# Swapping antibody side chains against a Phd/YefM antitoxin

The target was a type II toxin-antitoxin system Phd/YefM family antitoxin from Pseudomonadota: MQTLTASEARANFYRLMDQCAESHKPIMIVGKRSHSVLLSAEDWGAIQETLCRQADSGNIDTSSTPANPGKQKAPKSC

The starting binder was an antibody Fv: VH: QVQLVQSGAEVKKPGSSVKVSCKASGYIFVLYYINWVRQAPGQGLEWMGRVTPIFGTTDYAEKFKKRVTITADKSTSTAYMELSSLRSEDTAVYYCARAELFGGALDYWGQGTLVTVSS VL: EIVLTQSPDFQSVTPKEKVTITCSANSAVYFIYWYQQKPDQSPKLWVHGTSNLASGVPSRFSGSGSGTDFTLTINSLEAEDAATYYCHHAEQDPDTFGGGTKVEIK

In the starting model, VH lay against a helical stretch of the target that included D43, A46, I47, T50, L51 and Q54. It also reached the H24–P26 loop and nearby V37 and L39. VL covered the strand residues T3, T5, V30 and H35.

Every structure and binding outcome here was computed, with nothing measured in the lab. A script chose the swaps, and each candidate was built on, and compared with, the best design so far. Antibody residues are marked VH or VL and numbered sequentially along each chain; unmarked residues belong to the target.

## VH F102S + VL Y30L

VH F102, in CDR-H3, packed against P26, V37 and L39, while VL Y30, in CDR-L1, lay over T3, T5 and V30. With serine and leucine in their places, predicted affinity was far lower.

The candidate had no reliable binding pose. Removing two aromatic rings probably cost too much nonpolar contact, though the blame could not be divided between them.

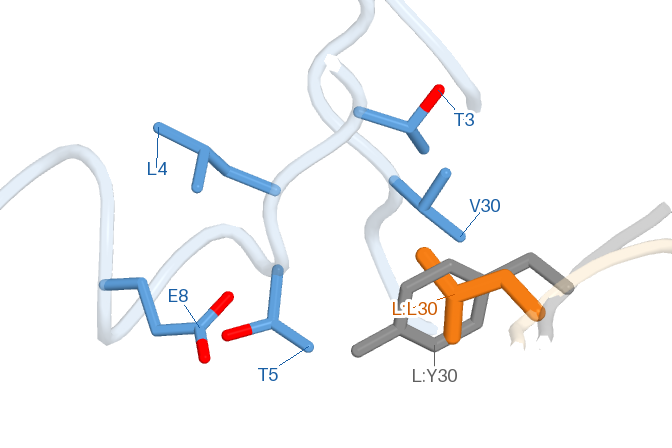
VL Y30L near target T3, T5 and V30, with the old side chain in gray, the new one in orange and target residues in blue. The close-ups each come from a single predicted structure, whose polar contacts are dashed; the text goes by what most predictions agree on, which may be fewer bonds.

## VL F31Y

VL F31, also in CDR-L1, rested on V30 and H35. Tyrosine added a hydroxyl to its ring, and the candidate was expected to be a weaker binder.

VL Y31 formed a hydrogen bond to H35, but the earlier packing dropped away. A polar group must shed water to enter an interface, and this bond apparently did not repay that cost and the lost contact.

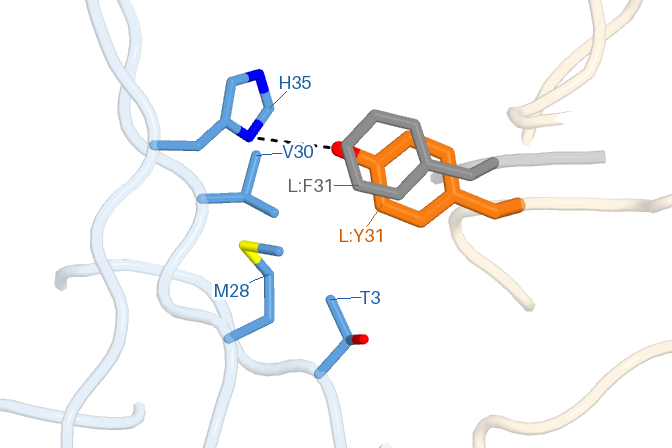
VL F31Y beside target M28, V30 and H35.

## VH I54T

VH I54, in CDR-H2, sat against A46 and I47 on the helix. Changing it to threonine sent predicted affinity sharply down.

The model no longer placed the antibody with any certainty. Threonine branches like isoleucine but is shorter and carries a hydroxyl, which likely made it a poor partner for two hydrocarbon side chains.

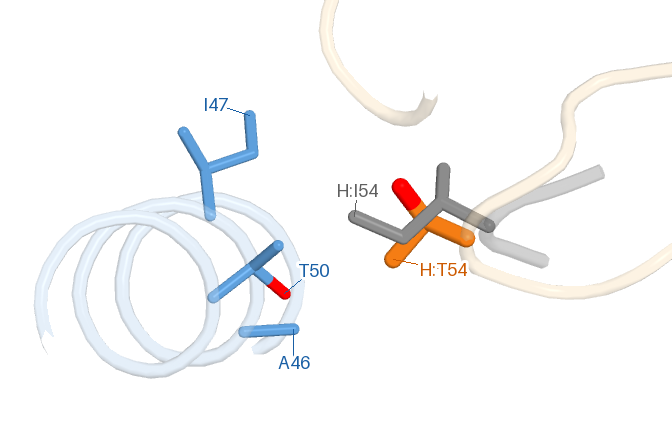
VH I54T facing target A46, I47 and T50.

## VH I28V + VH L101F

VH I28, in CDR-H1, touched Q54, and VH L101, in CDR-H3, touched I47. This candidate shortened the first and enlarged the second. Its predicted affinity was lower.

VH F101 kept I47 and added P26 and L39, VH V28 met I60 instead of Q54, and VH V30 picked up T50. Across the interface, however, VL E91 lost its backbone hydrogen bond to T3. The pair may have shifted the antibody enough to outweigh the extra packing.

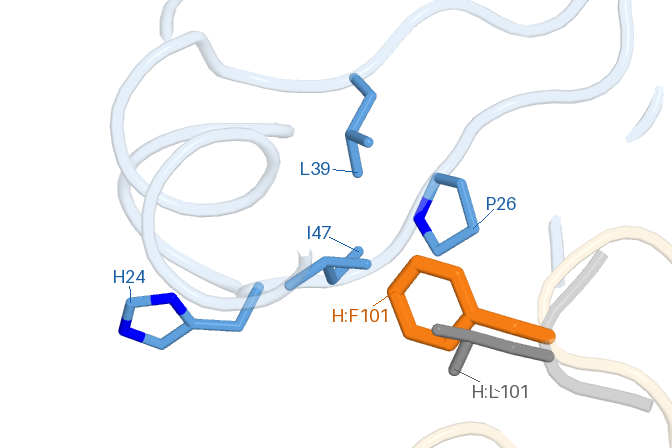
VH L101F among target P26, L39 and I47.

## VH F55I

The ring of VH F55, in CDR-H2, lay against H24 and D43. With isoleucine there, the candidate was expected to be a much weaker binder.

No convincing complex emerged. Isoleucine is also hydrophobic, so the result suggested that the size and flat shape of the ring mattered too.

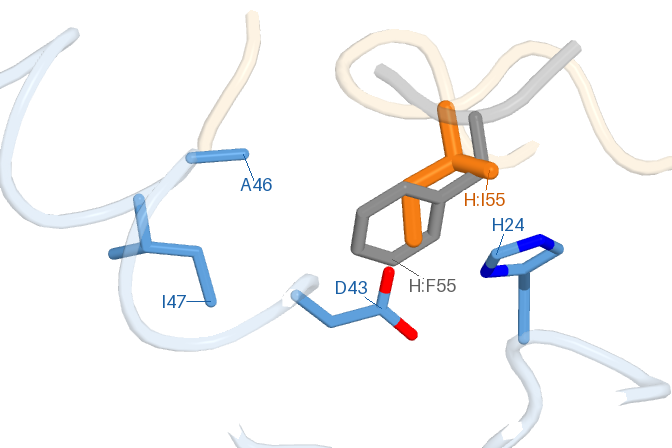
VH F55I near target H24 and D43.

## VH Y33I

VH Y33, in CDR-H1, only grazed P26. Replacing it with isoleucine raised predicted affinity, and this candidate became the best design so far.

VH I33 made no lasting contact with the target, but other residues rearranged. VH F55 moved from H24 onto P26, VH T58 gained a backbone hydrogen bond to K25, and VH F102 reached M1. Removing a bulky ring that contributed little plausibly let the surrounding loops settle closer.

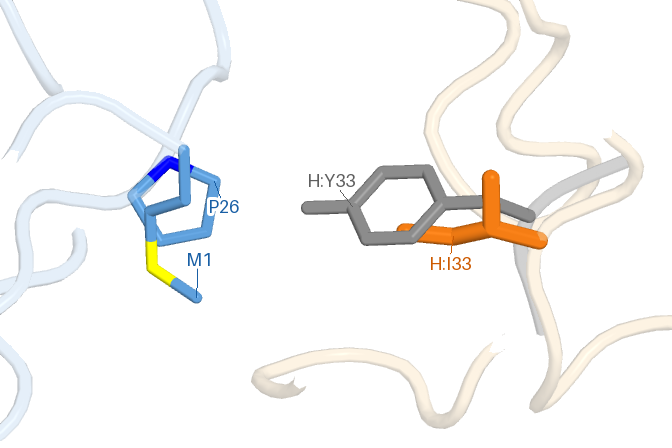
VH Y33I with target M1 and P26.

## VH F55S + VL E91V

VH F55 now packed against P26, D43 and I47. VL E91, in CDR-L3, leaned on T3 and shared a backbone hydrogen bond with it. Serine and valine in these positions gave a far lower predicted affinity.

The pose was too uncertain to read contacts from. Losing the VH ring was a likely cause, given the isoleucine result, but the VL swap could have contributed.

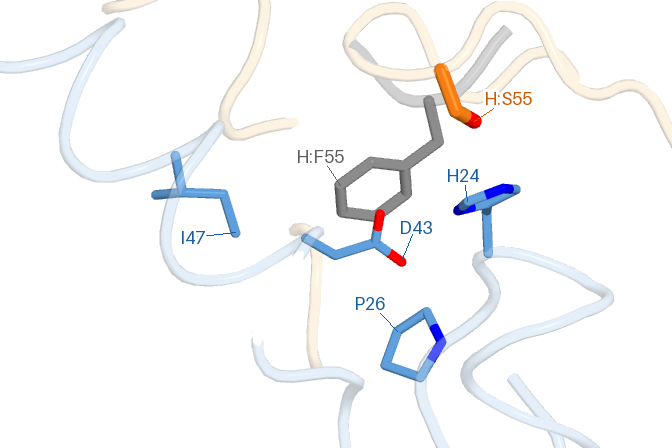
VH F55S near target P26, D43 and I47.

## VH I54K

VH I54 still rested on A46 and I47. Lysine brought a long, positively charged side chain to that spot, and the candidate was expected to bind much more weakly.

As with threonine, no dependable pose was found. Although D43 was nearby, the immediate partners were nonpolar, and both results fit a patch that prefers a hydrophobic side chain.

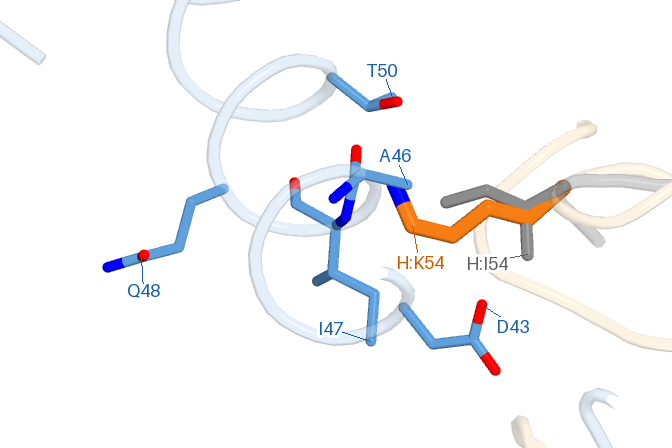
VH I54K laid onto the earlier design's pose, near target D43, A46 and I47.

## VH F55Y

Tyrosine preserved the VH F55 ring that touched P26, D43 and I47, adding only a hydroxyl. Predicted affinity fell steeply.

The antibody had no well-defined position on the target, so contacts could not explain the drop. One possibility is that the snug fit left no room for a polar extension.

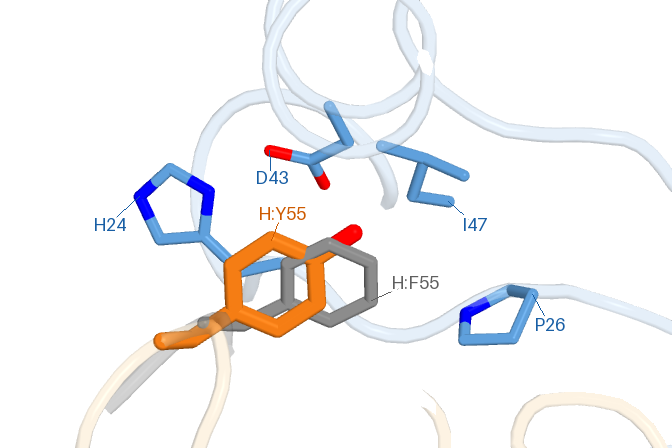
VH F55Y beside target P26, D43 and I47.

## VL Y30F + VL F31W

VL Y30 covered T3, T5 and V30, and its neighbor VL F31 covered V30 and H35. The first lost its hydroxyl and the second grew into tryptophan. This candidate was expected to be a stronger binder and became the best design so far, with VH Y33I retained.

Both positions kept their partners, while VL F30 added L4 and VL W31 added M28. Elsewhere, VH F102 let go of L39. Broader hydrophobic coverage of the strands probably explained the gain, although neither swap was tested alone.

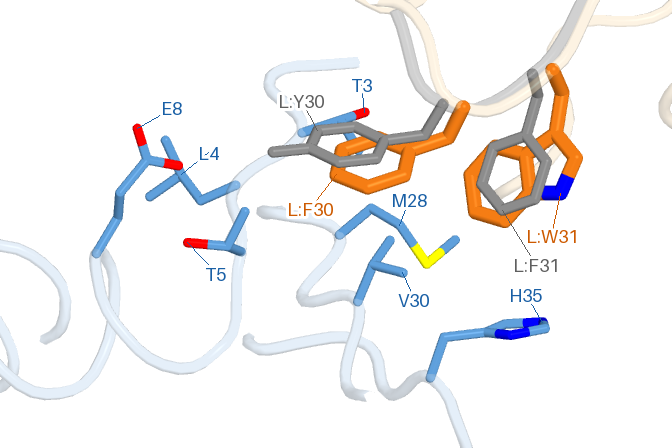
VL Y30F + VL F31W over target T3, L4, T5, M28, V30 and H35.

## VH L101V + VL F30T

VH L101 touched I47, and VL F30 spanned T3, L4, T5 and V30. Both were given smaller, beta-branched side chains, and predicted affinity was much lower.

The model could not settle on a binding arrangement. Valine may have fallen short of I47, threonine may have left the strands uncovered, or both.

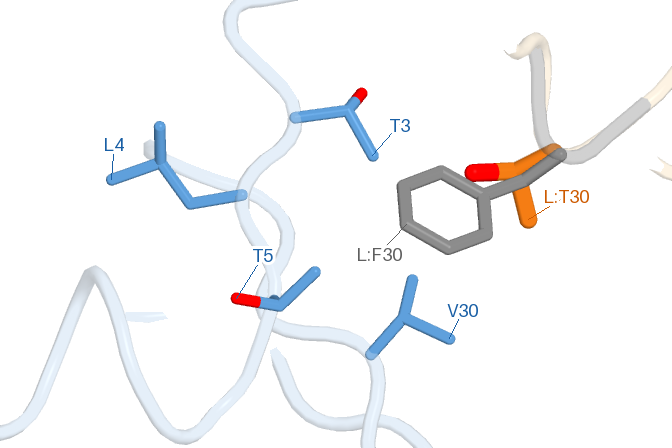
VL F30T laid onto the earlier design's pose, by target T3, L4, T5 and V30.

## VH F102Y

By this point VH F102 nestled among M1, P26, V37 and I47. The tyrosine version was expected to be a far weaker binder.

VH Y102 held on to P26 and V37 but lost M1 and I47. VH F55 slid from P26 back to H24, and two backbone hydrogen bonds disappeared, from VH T58 to K25 and from VL A90 to M1. VH L31 gained contact with L51. The hydroxyl seemed to fit badly in these nonpolar surroundings, disturbing both antibody chains.

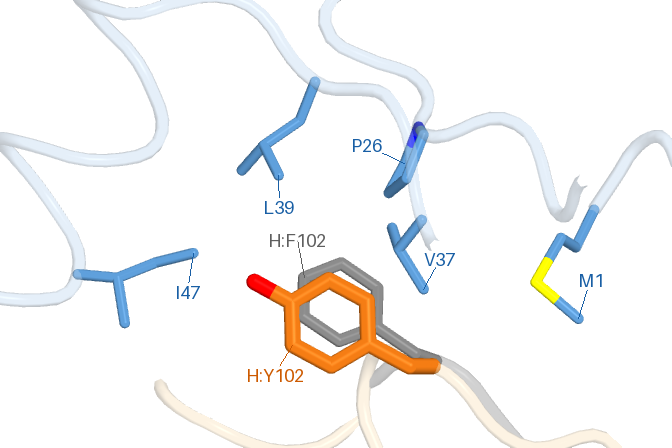
VH F102Y among target M1, P26, V37 and I47.

## VH L101V + VH F102W

This candidate shrank VH L101, which lay on I47, and enlarged VH F102, which touched M1, P26, V37 and I47. Predicted affinity dropped a long way.

There was no trustworthy pose to inspect. Tryptophan may have been too large for the space, but VH L101V had also been in an earlier candidate predicted to bind far more weakly, so either swap could have been responsible.

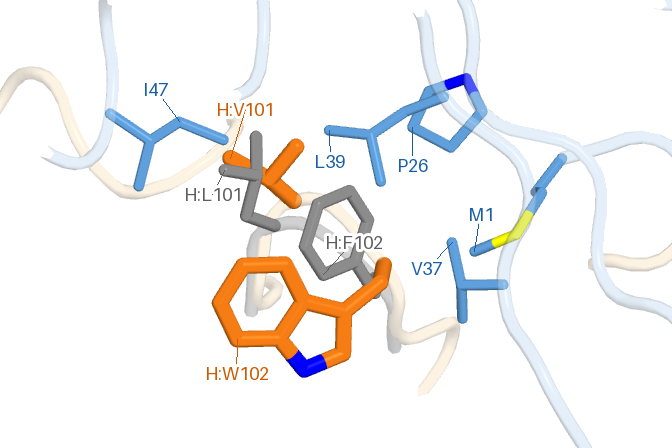
VH L101V + VH F102W near target P26, V37, L39 and I47.

## VH F55N

Asparagine put a small polar amide where VH F55 packed against P26, D43 and I47. The result was expected to be a much weaker binder.

VH N55 hydrogen-bonded to the backbone of H24, but the ring's packing was gone and VH T57 lost its contact with H24. VH L31 gained L51 and VH F102 regained L39. These additions apparently could not replace a ring bridging the target's loop and helix.

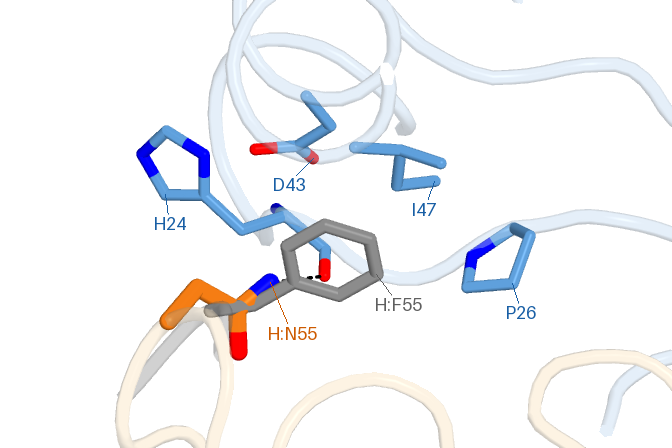
VH F55N near target H24, P26, D43 and I47.

## VL A90T + VL E91A

In CDR-L3, VL A90 and VL E91 made backbone-to-backbone hydrogen bonds with M1 and T3 respectively, and VL E91 also packed against T3. With threonine and alanine, predicted affinity was lower.

Both hydrogen bonds survived, which made sense for bonds that use no side-chain atoms. VL A91 no longer packed against T3, a plausible reason for the decline, though the added bulk of VL T90 could also have mattered.

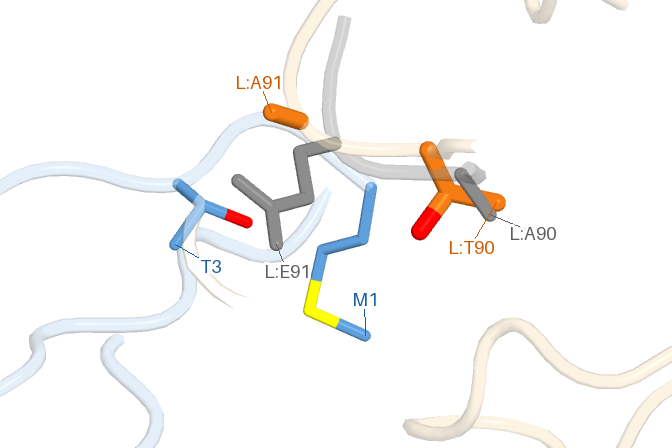
VL A90T + VL E91A alongside target M1 and T3.

## VH F55H + VH D59Q

VH F55 bridged P26, D43 and I47, while VH D59, also in CDR-H2, packed against K25 and formed a salt bridge with it. Histidine and glutamine there made for a far weaker predicted binder.

The modelled complex was too uncertain to interpret. Histidine offers a smaller, more polar ring, and neutral glutamine cannot form a salt bridge, so both swaps may have been costly.

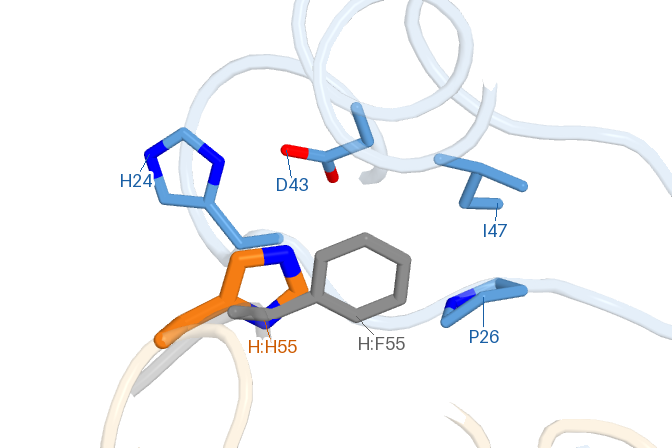
VH F55H laid onto the earlier design's pose, near target P26, D43 and I47.

## VH Y33I + VL Y30F + VL F31W

The best design overall carried these three swaps. Its predicted affinity was far higher than the starting antibody's, and its interface was modelled with confidence.

Its sequence was: VH: QVQLVQSGAEVKKPGSSVKVSCKASGYIFVLYIINWVRQAPGQGLEWMGRVTPIFGTTDYAEKFKKRVTITADKSTSTAYMELSSLRSEDTAVYYCARAELFGGALDYWGQGTLVTVSS VL: EIVLTQSPDFQSVTPKEKVTITCSANSAVFWIYWYQQKPDQSPKLWVHGTSNLASGVPSRFSGSGSGTDFTLTINSLEAEDAATYYCHHAEQDPDTFGGGTKVEIK

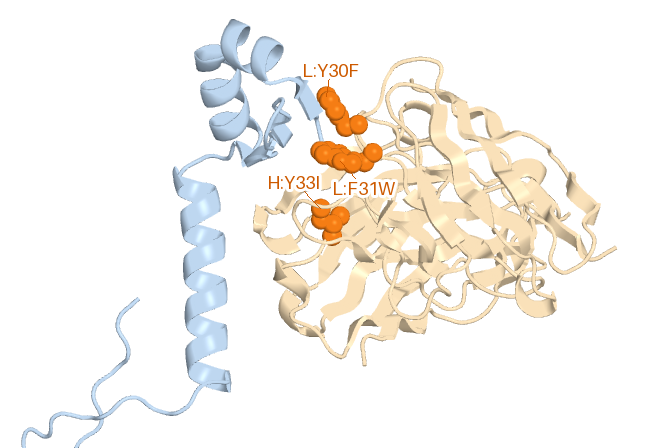
The whole final complex, with the target in pale blue, the binder in pale orange and side chains that differ from the start as orange spheres.

## What this target wants from a binder

The predictions favored well-fitted hydrophobic side chains. On the helix and adjoining loop, that meant VH I54 against A46 and I47, VH F55 across P26, D43 and I47, and VH F102 among M1, P26, V37 and I47. Leucine remained preferred at VH 101, although its replacements were only tested alongside other swaps. At VH 33, isoleucine was favored over the bulkier tyrosine, apparently because it left room for other contacts.

Over the strands, the predictions favored the aromatic pair VL F30 and VL W31, covering T3, L4, T5, M28, V30 and H35. Polar contacts accompanied this packing: backbone hydrogen bonds from VL A90 and VL E91 to M1 and T3, another from VH T58 to K25, and the VH D59 salt bridge to K25, whose individual value was never isolated.

The swaps to avoid were polar or charged residues at VH 54, any tested replacement for VH F55, and tyrosine in place of phenylalanine at VH 102 or VL 31. Wherever a swap traded a ring's packing for a new hydrogen bond, the predictions favored the packing.